# Fitting an antibody to a DUF2384 domain

One arginine stands out on this target, a DUF2384 domain-containing protein from Microbacteriaceae. It projects from a helix toward a pair of acidic side chains on the starting antibody Fv. Every structure and binding effect described here comes from computation, not experiment.

Target: MDVVEYGSWRRAGDEARELTIAQIATRRREVLGVRLVAYIGGEGTTSVVGAWVEGRAVPSADSDARLRTAFHALGILLERWDAVTIQSWFKGMNPLLGDVSPSRFLRERAPEAASDVLVAARFAMIS

Starting design: VH: QVKLQQSGAEFVKAGASVKLSCKTSGYDFDMYSIHWVKQSPGQGLEWIGEIDGFFDNINYNQKFKGKATLTVDKSSSTAYMHLNSLTSEDSAVYYCTSLTYYSSSWGQGTTVTVSS VL: DIELTQSPLSLPVSLGDQASISCTSSQSLGRFISLNGRHWYLQKPGQSPKLLIYTTSKRASGVPDRFSGSGSGTDFTLKISRVEAADLGIYFCSQKPGTQYTFGGGTKLEIK

Backbone model:
């Protein structure tokens, strides 16, 4: 089922492309928490998130792509959901993603798979 | 990178049980899944299951439900696999591994030999 | 259950030959198959398996460019352009459509 794209969802996509990684990490840390941000980015520790936020380090290209996709999805979900609900969505098994969670899907797949997470986020908003 | 050190070879009688261990180091244990893989004498690989350190859940291959029980001790960063009711078909090399989509780290394997 | 059928089971070669190993999935998972990636592992004698190819066609770190992977539909293939002695061993394909891992039966690459 194709999801109709709304104007606010395009703004979320634009922000995901335009913001610096420090800005993205800051906003996601506030909503998703440091552990989930590190996990989505494919990292082995949480300390790296602080370094990104403070500009002391730059994520790898793959981590950057994963974080930007998660931020885009976050922007879509914020249209209707609070932080607790969004965190539950990122952690919960999702049938559109082969019964893995969106966070695990992002961590474990090539960044090219990111569009499936966005489809799942849009579907959650119209269901 | 994650390093995986497995327990030594096991020589056991049919009907017995065995508990294999896999000590991990080099990463936050809560950020990784540990998978278990059986390699039979015909050199086939079978996925047994995983413990997901981040979500604290366990996924089994249906074929191994009832045979294998996976547990973890997070304080020692050690994963365990308990195999019950052993038969000669359980004689194999068992690997623990930290699989990702772009890399893999494997333990050295533990040989289990089941005698009648 | 998804099964992976690997062929050939034994592949005798001379050094310098081109080698090709194929793997077929028993089921299409639609777009999930294209997104799960398909992996190839090499197990040399006495060693643990090591990842060669991930996501159908991407080489793992340190893997020479004589290894290439491709795939479409339910089929995927590993090619070795010029076999060297270090390439001998058993090759496994794998697929992970969700939380379940599936491995092929293996292909032994050996000298004629």
């Amino acid at each position: 089922m194709d999801v109709v794209e709304y104007g606010s969802w395009r703004r979320a996509g634009d922000e995901a492309r335009e913001l610096t990684i420090a800005q993205i990490a800051t906003r996601r840390r506030e909503v998703l928490g440091v552990r989930l941000v590190a996990y989505i980015g494919g990292e082995g520790t949480t300390s790296v998130v602080g370094a990104w936020v403070e500009g002391r380090a730059v994520p790898s290209a793959d981590s950057d792509a994963r974080l930007r996709t998660a931020f885009h999805a976050l922007g879509i979900l914020l249209e209707r959901w609070d932080a607790v609900t969004i965190q539950s969505w990122f952690k919960g098994m999702n049938p559109l993603l082969g019964d893995v969670s969106p966070s695990r899907f992002l961590r474990e797949r090539a960044p090219e798979a990111a569009s499936d997470v966005l489809v799942a986020a849009r579907f959650a908003m119209i269901s | 990178q994650v390093k995986l050190q497995q327990s030594g070879a096991e020589f056991v009688k049919a009907g017995a049980s065995v508990k294999l261990s896999c000590k991990t180091s080099g990463y936050d244990f809560d950020m990784y899944s540990i998978h278990w893989v059986k390699q039979s004498p015909g050199q086939g690989l079978e996925w047994i299951g995983e413990i997901d350190g981040f979500f604290d859940n366990i996924n089994y291959n249906q074929k191994f439900k009832g045979k294998a029980t996976l547990t973890v001790d997070k304080s020692s960063s050690t994963a365990y696999m308990h195999l019950n009711s052993l038969t000669s078909e359980d004689s194999a090399v068992y690997y623990c591994t930290s699989l990702t989509y772009y890399s893999s780290s494997w333990g050295q394997g533990t040989t289990v030999t089941v005698s009648s | 259950d998804i099964e992976l059928t690997q062929s050939p089971l034994s592949l005798p070669v001379s050094l310098g030959d081109q080698a090709s190993i194929s793997c077929t999935s028993s089921q299409s998972l639609g777009r999930f198959i294209s997104l799960n990636g398909r992996h190839w592992y090499l197990q040399k004698p006495g060693q643990s398996p090591k990842l060669l190819i991930y996501t159908t066609s991407k080489r793992a770190s340190g893997v020479p460019d004589r290894f290439s992977g491709s795939g479409s539909g339910t089929d995927f293939t590993l090619k070795i352009s010029r076999v060297e002695a270090a390439d001998l061993g058993i090759y496994f394909c794998s697929q992970k459509p969700g939380t379940q891992y599936t491995f092929g039966g293996g292909t032994k690459l050996e000298i004629k």

Numbering is sequential along each chain, rather than by an antibody scheme. H: and L: mark the binder's heavy and light chains, and unprefixed residues belong to the target. The arginine is R104, and its partners are H:E50 and H:D52. Each round alters the incumbent, the best design so far, and is judged against it.

## The heavy-chain loops and their surroundings

Round 1 makes the changes H:Y27S/Y32R/F55Y. H:Y27 has no lasting target contact, H:Y32 rests against G44, and H:F55 lies on Y39 and K91. The modelled interface deteriorates sharply. No reliable binding arrangement emerges, so there are no new contacts to interpret and no single change to blame.

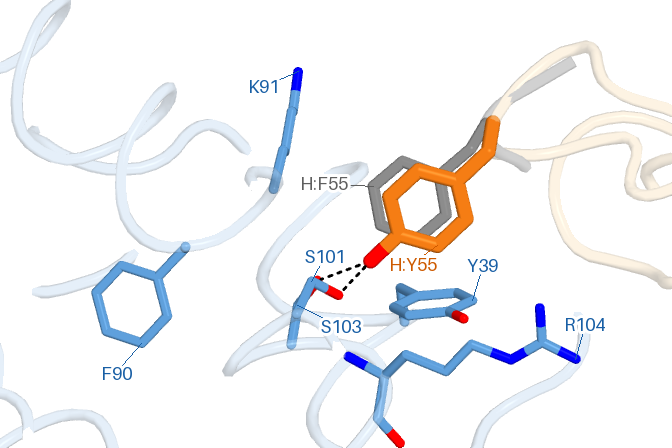
H:F55Y near Y39, K91 and R104, with the old side chain gray, the new one orange and target residues blue. Throughout, dashed lines are the polar contacts of just the one model drawn; the description keeps to bonds found in a majority of the models.

Round 2 tries H:D52L with L:L35R. H:D52 forms a salt bridge with R104, while L:L35 grazes F105 and R109. The modelled interface holds about level, and the starting design stays. H:L52 leans against R104, L:R35 brushes D116, and H:Y32 leaves G44. Nonpolar contact with the arginine may offset the lost charge pair, or that pair may contribute little.

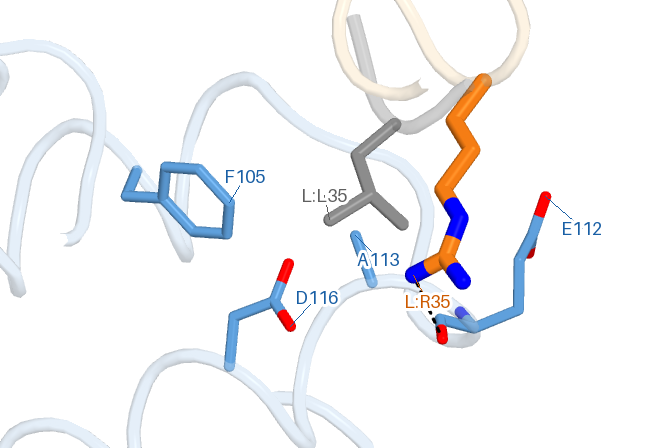
L:L35R beside F105, A113 and D116.

Round 3 brings H:D30E/D52G, replacing an aspartate that just reaches R35 and the one paired with R104. There is no appreciable change in the modelled interface, and neither change is kept. The longer H:E30 forms a salt bridge with R35, whereas H:G52 loses touch with the target. Gain and loss may cancel.

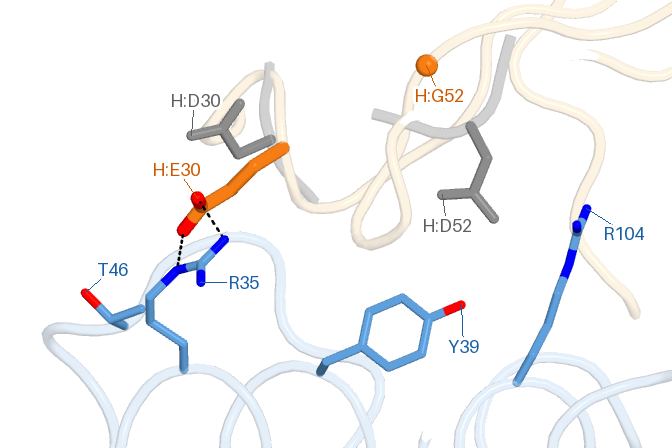
H:D30E/D52G with R35, Y39 and R104.

Round 4 combines H:D28E/N57R with L:S34G. H:D28 skims G44, and the other two residues make no persistent contact. The modelled interface improves, and this design becomes the incumbent. H:E28 forms a backbone hydrogen bond with G44, lies against T45 and hydrogen-bonds to T46. H:R57 grazes K91 and M93, while the backbone of L:G34 bonds to R109 and D116. Glutamate's reach and glycine's flexibility plausibly let both loops settle closer, although the credit cannot be divided.

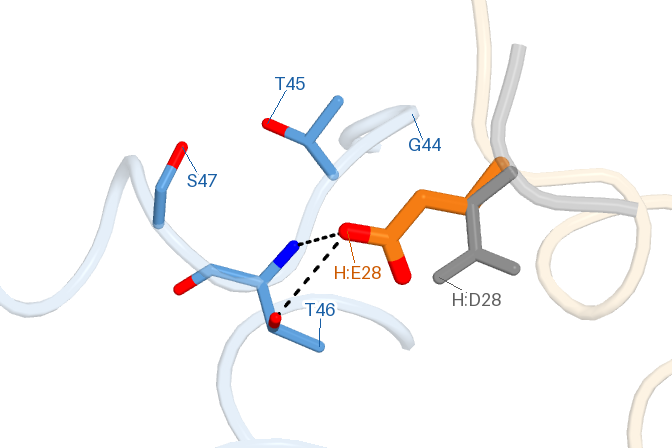
H:D28E alongside G44, T45 and T46.

Round 5 pairs H:D52N with L:Y54R, exchanging the salt-bridge partner of R104 and a framework tyrosine resting on E112. Here the modelled interface deteriorates. H:N52 only brushes Y39 and R104, L:R54 finds no stable partner, and H:Y101 loses its hydrogen bonds to E108 and R109. Earlier designs tolerated losing H:D52, so the missing charge alone is an unconvincing explanation.

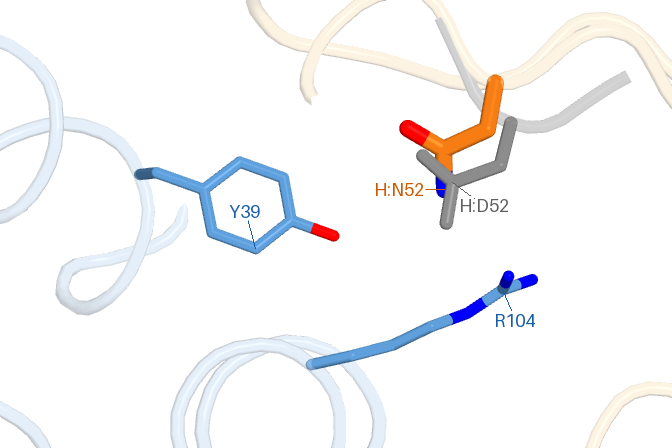
H:D52N near Y39 and R104.

In round 6 the changes are H:D30W/F55T/Y101N. In the incumbent, H:D30 pairs with R35, H:F55 covers Y39 and K91, and H:Y101 bonds to the E108 backbone while engaging R109. The modelled interface deteriorates with this combination. H:W30 lies against R35 and T46, H:T55 scarcely reaches K91, and H:N101 contacts E108 but not R109. H:E28 also loses contacts along the G44 loop. Giving up a salt bridge and two aromatic surfaces probably costs more than the tryptophan returns.

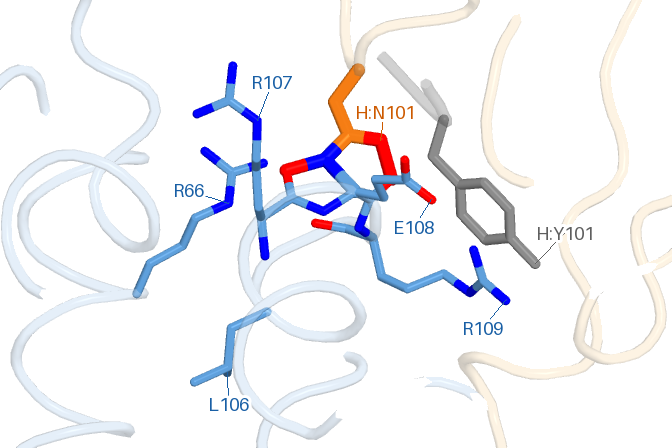
H:Y101N near R107, E108 and R109, with the old binder overlaid on the new pose.

## The surface around E108 and R109

Round 7 reverses one charge with L:K96E. The lysine forms a salt bridge with E108 and a backbone hydrogen bond to R109, but its positive charge sits close to R104 and R109. The modelled interface improves, and L:E96 is carried forward. The glutamate lies along R109 and forms a salt bridge with it. Although it now has a like charge nearby in E108, the neighbouring arginines appear to make an acid the better fit.

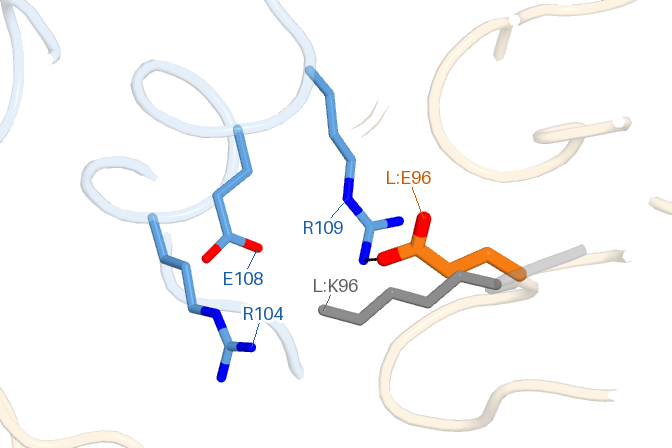
L:K96E among R104, E108 and R109.

Round 8 tests H:Y101T with L:L35F. The tyrosine bonds to the E108 backbone and rests on R109, and the leucine touches L97. The result is a deterioration of the modelled interface. H:T101 retains the tyrosine's partners, and L:F35 meets F105, R109 and A113. However, L:F32 leaves D116, L:I33 leaves A113, and H:S33 loses a hydrogen bond to R104. The larger ring may displace its neighbours, or threonine may cover R109 less well.

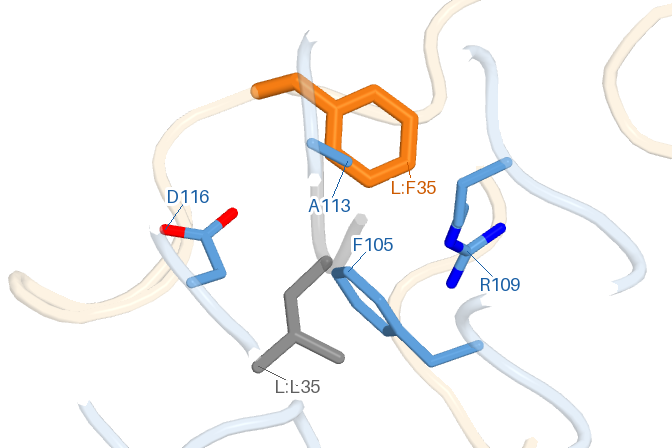
L:L35F near F105, R109 and A113, with the old binder overlaid on the new pose.

Round 9 joins H:Y101F to L:G34Q, removing the hydroxyl from the tyrosine at E108 and R109 and adding a side chain where the backbone bonds to R109 and D116. The modelled interface deteriorates severely. The binder shifts, and H:F101 touches E108, R109 and A110 without the backbone hydrogen bond. L:Q34 loses contact, and L:F32 leaves L97. Glutamine may not fit where glycine approaches so closely, though the lost hydroxyl could also matter.

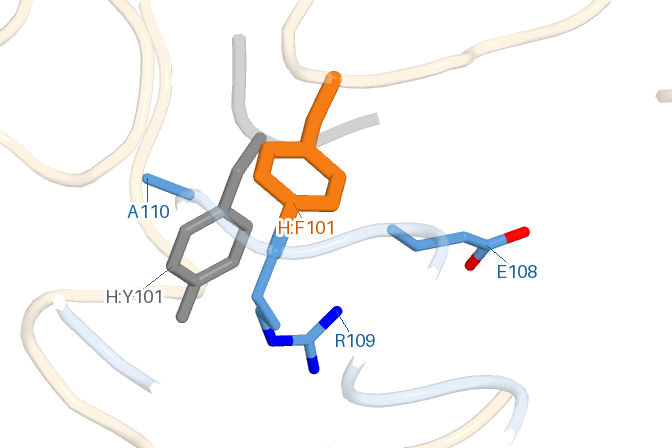
H:Y101F beside E108, R109 and A110.

Round 10 couples H:Y101H with L:F32V. Alongside the same tyrosine, it replaces a phenylalanine spanning L96, L97, D116 and V119. The modelled interface deteriorates. In a shifted pose, H:H101 hydrogen-bonds to E108 and R109, while L:V32 touches F105 and D116 but misses L96, L97 and V119. L:I33 loses its hold on A113 and D116. Valine is probably too short for this nonpolar patch, although the histidine may share responsibility.

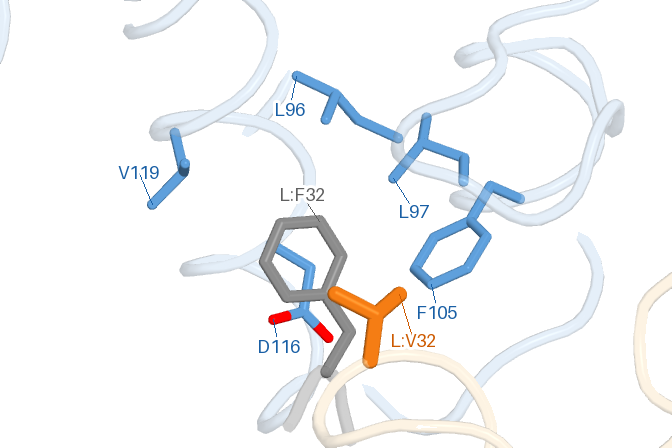
L:F32V with L96, L97, F105, D116 and V119.

## The second heavy-chain loop and the light-chain face

Round 11 introduces H:D52G/F54G and L:E96D. The old residues contact, respectively, R104, the surface formed by R35, L36 and Y39, and R109. A steep deterioration of the modelled interface follows, leaving no dependable pose. H:D52G was tolerated in round 3, so suspicion falls on the missing phenylalanine ring, the shorter acid, or the combination.

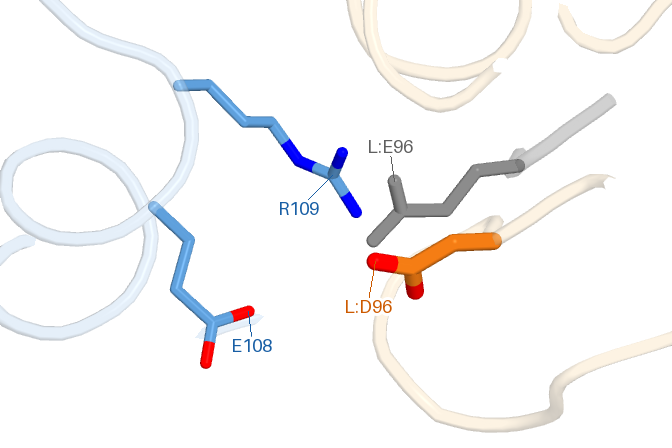
L:E96D near E108 and R109.

Round 12 makes the single change L:Y54T, at a tyrosine that now only skims E112. The modelled interface is essentially unchanged, and the incumbent stands. Threonine makes no lasting contact, suggesting that this ring contributes little. Its absence alone is therefore unlikely to explain round 5.

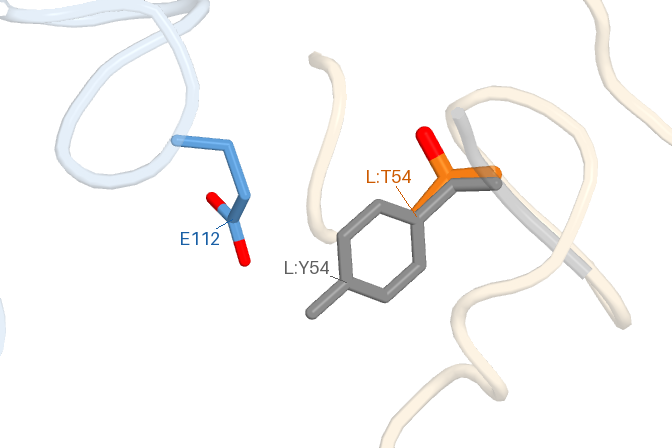
L:Y54T beside E112.

Round 13 applies L:F32L/G34D to the ring over the L96, L97 and V119 patch and the glycine bonded to R109 and D116. The modelled interface deteriorates drastically. The binder moves, L:L32 retains only D116, and L:D34 disengages. H:Y101 loses its backbone bond to E108. As in round 9, a large loss accompanies replacement of the glycine, consistent with a need for little bulk or an unusual backbone shape, though neither round isolates it.

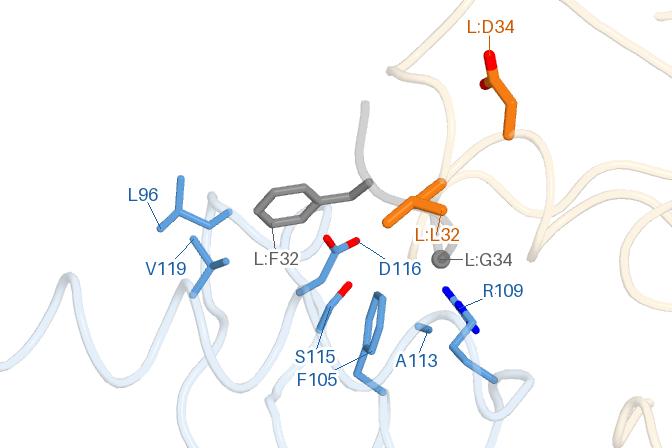
L:F32L/G34D facing L96, R109, D116 and V119.

Round 14 adds just a hydroxyl, through L:F32Y, to the ring that contacts L96, L97, D116 and V119. The modelled interface deteriorates. Tyrosine keeps only D116, and the heavy chain loses hydrogen bonds to K91, R104 and E108. An aromatic ring alone is evidently insufficient, perhaps because the patch cannot accommodate a polar tip.

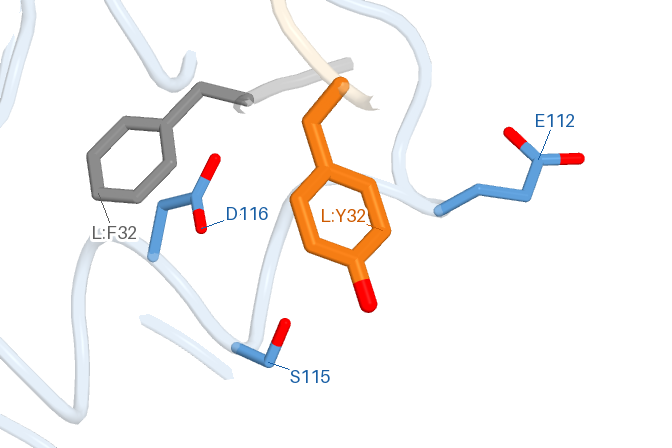
L:F32Y near E112, S115 and D116, with the old binder overlaid on the new pose.

## The first loop of each chain

Round 15 tries H:Y27N/S33T. In the incumbent, H:Y27 rests against G44 and H:S33 hydrogen-bonds to R104. The modelled interface improves, and both changes are adopted. H:N27 preserves the G44 contact, while H:T33 lies against R104 in place of the hydrogen bond, and the H:D52 salt bridge disappears. Threonine's methyl group may fit the arginine snugly, but the contacts do not clearly explain the gain.

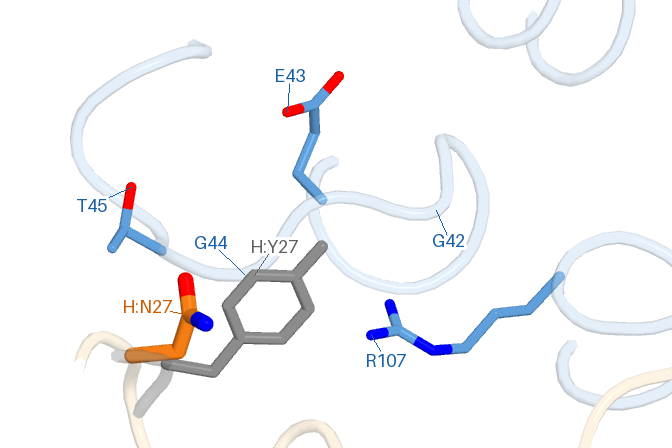
H:Y27N next to E43, G44 and T45.

In round 16, L:L35V shortens a side chain touching L97 and F105. The modelled interface stays much as it was, so leucine remains. Valine has no persistent target contact, which suggests that the leucine's contribution is minor.

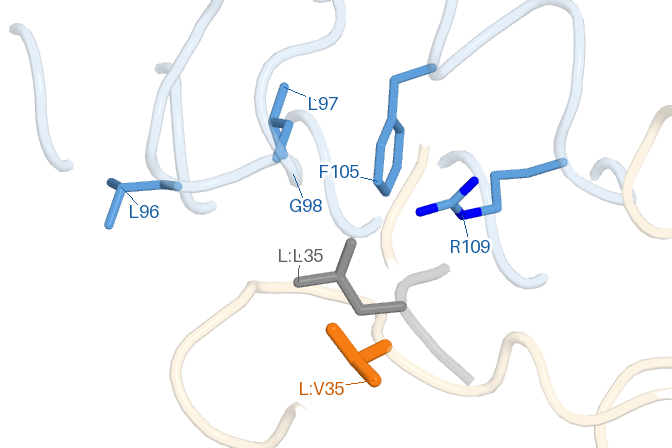
L:L35V near L97, F105 and R109.

Round 17 puts an acid, by L:F32D, in place of the ring against L96, L97, D116 and V119. The modelled interface deteriorates. Aspartate loses contact, L:I33 releases A113 and D116, and L:G34 loses its bond to R109. A short, charged side chain poorly suits a greasy patch bordered by D116, and the phenylalanine probably helps position the whole loop.

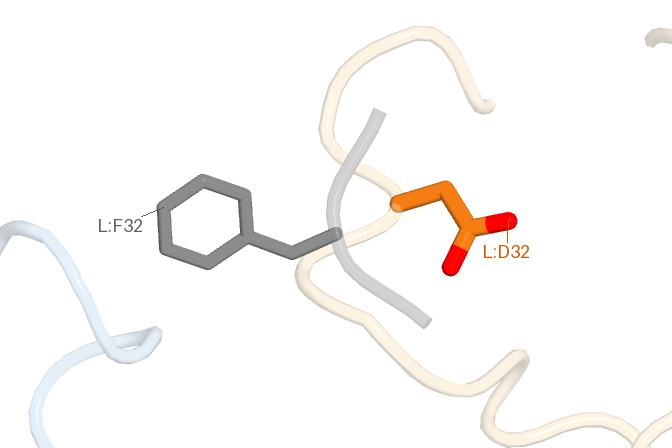
L:F32D, with the old binder overlaid on the new pose and no target residue close enough to show.

## What the target wants

The best design is the incumbent from round 15, carrying H:Y27N/D28E/S33T/N57R and L:S34G/K96E. Its modelled interface is confidently placed and greatly improved over the start.

Final design: VH: QVKLQQSGAEFVKAGASVKLSCKTSGNEFDMYTIHWVKQSPGQGLEWIGEIDGFFDRINYNQKFKGKATLTVDKSSSTAYMHLNSLTSEDSAVYYCTSLTYYSSSWGQGTTVTVSS VL: DIELTQSPLSLPVSLGDQASISCTSSQSLGRFIGLNGRHWYLQKPGQSPKLLIYTTSKRASGVPDRFSGSGSGTDFTLKISRVEAADLGIYFCSQEPGTQYTFGGGTKLEIK

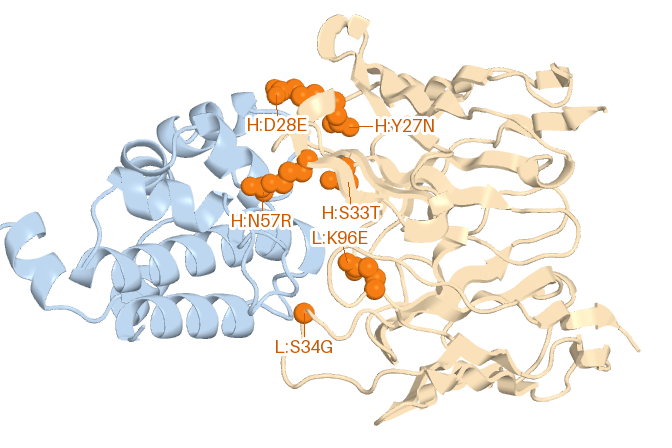
The whole final complex, with the target pale blue, the binder pale orange and side chains that differ from the start as orange spheres.

The clearest preferences come from single changes. The predictions favor phenylalanine at L:F32, against L96, L97 and V119, and glutamate over lysine at L:E96, facing R109. Between these contacts, they favor glycine at L:G34, whose backbone reaches R109 and D116, although that evidence comes from combined changes.

On the heavy chain, the favored design places acids at H:D30 and H:E50 opposite R35 and R104. H:E28 supplies hydrogen bonds along G44 to T46, and the small H:T33 sits against R104. Aromatic rings at H:F54 and H:F55 flank Y39, while H:Y101 and H:Y102 cover R66, E108 and R109. Every design replacing H:F54, H:F55 or H:Y101 fares worse, though always with other changes present. H:D52, L:L35 and L:Y54 appear more forgiving, at least for some replacements.

The predictions argue against shrinking L:F32 or making it polar, adding bulk at L:G34, returning a positive charge to L:E96, and stripping aromatic rings from the heavy-chain contact surface.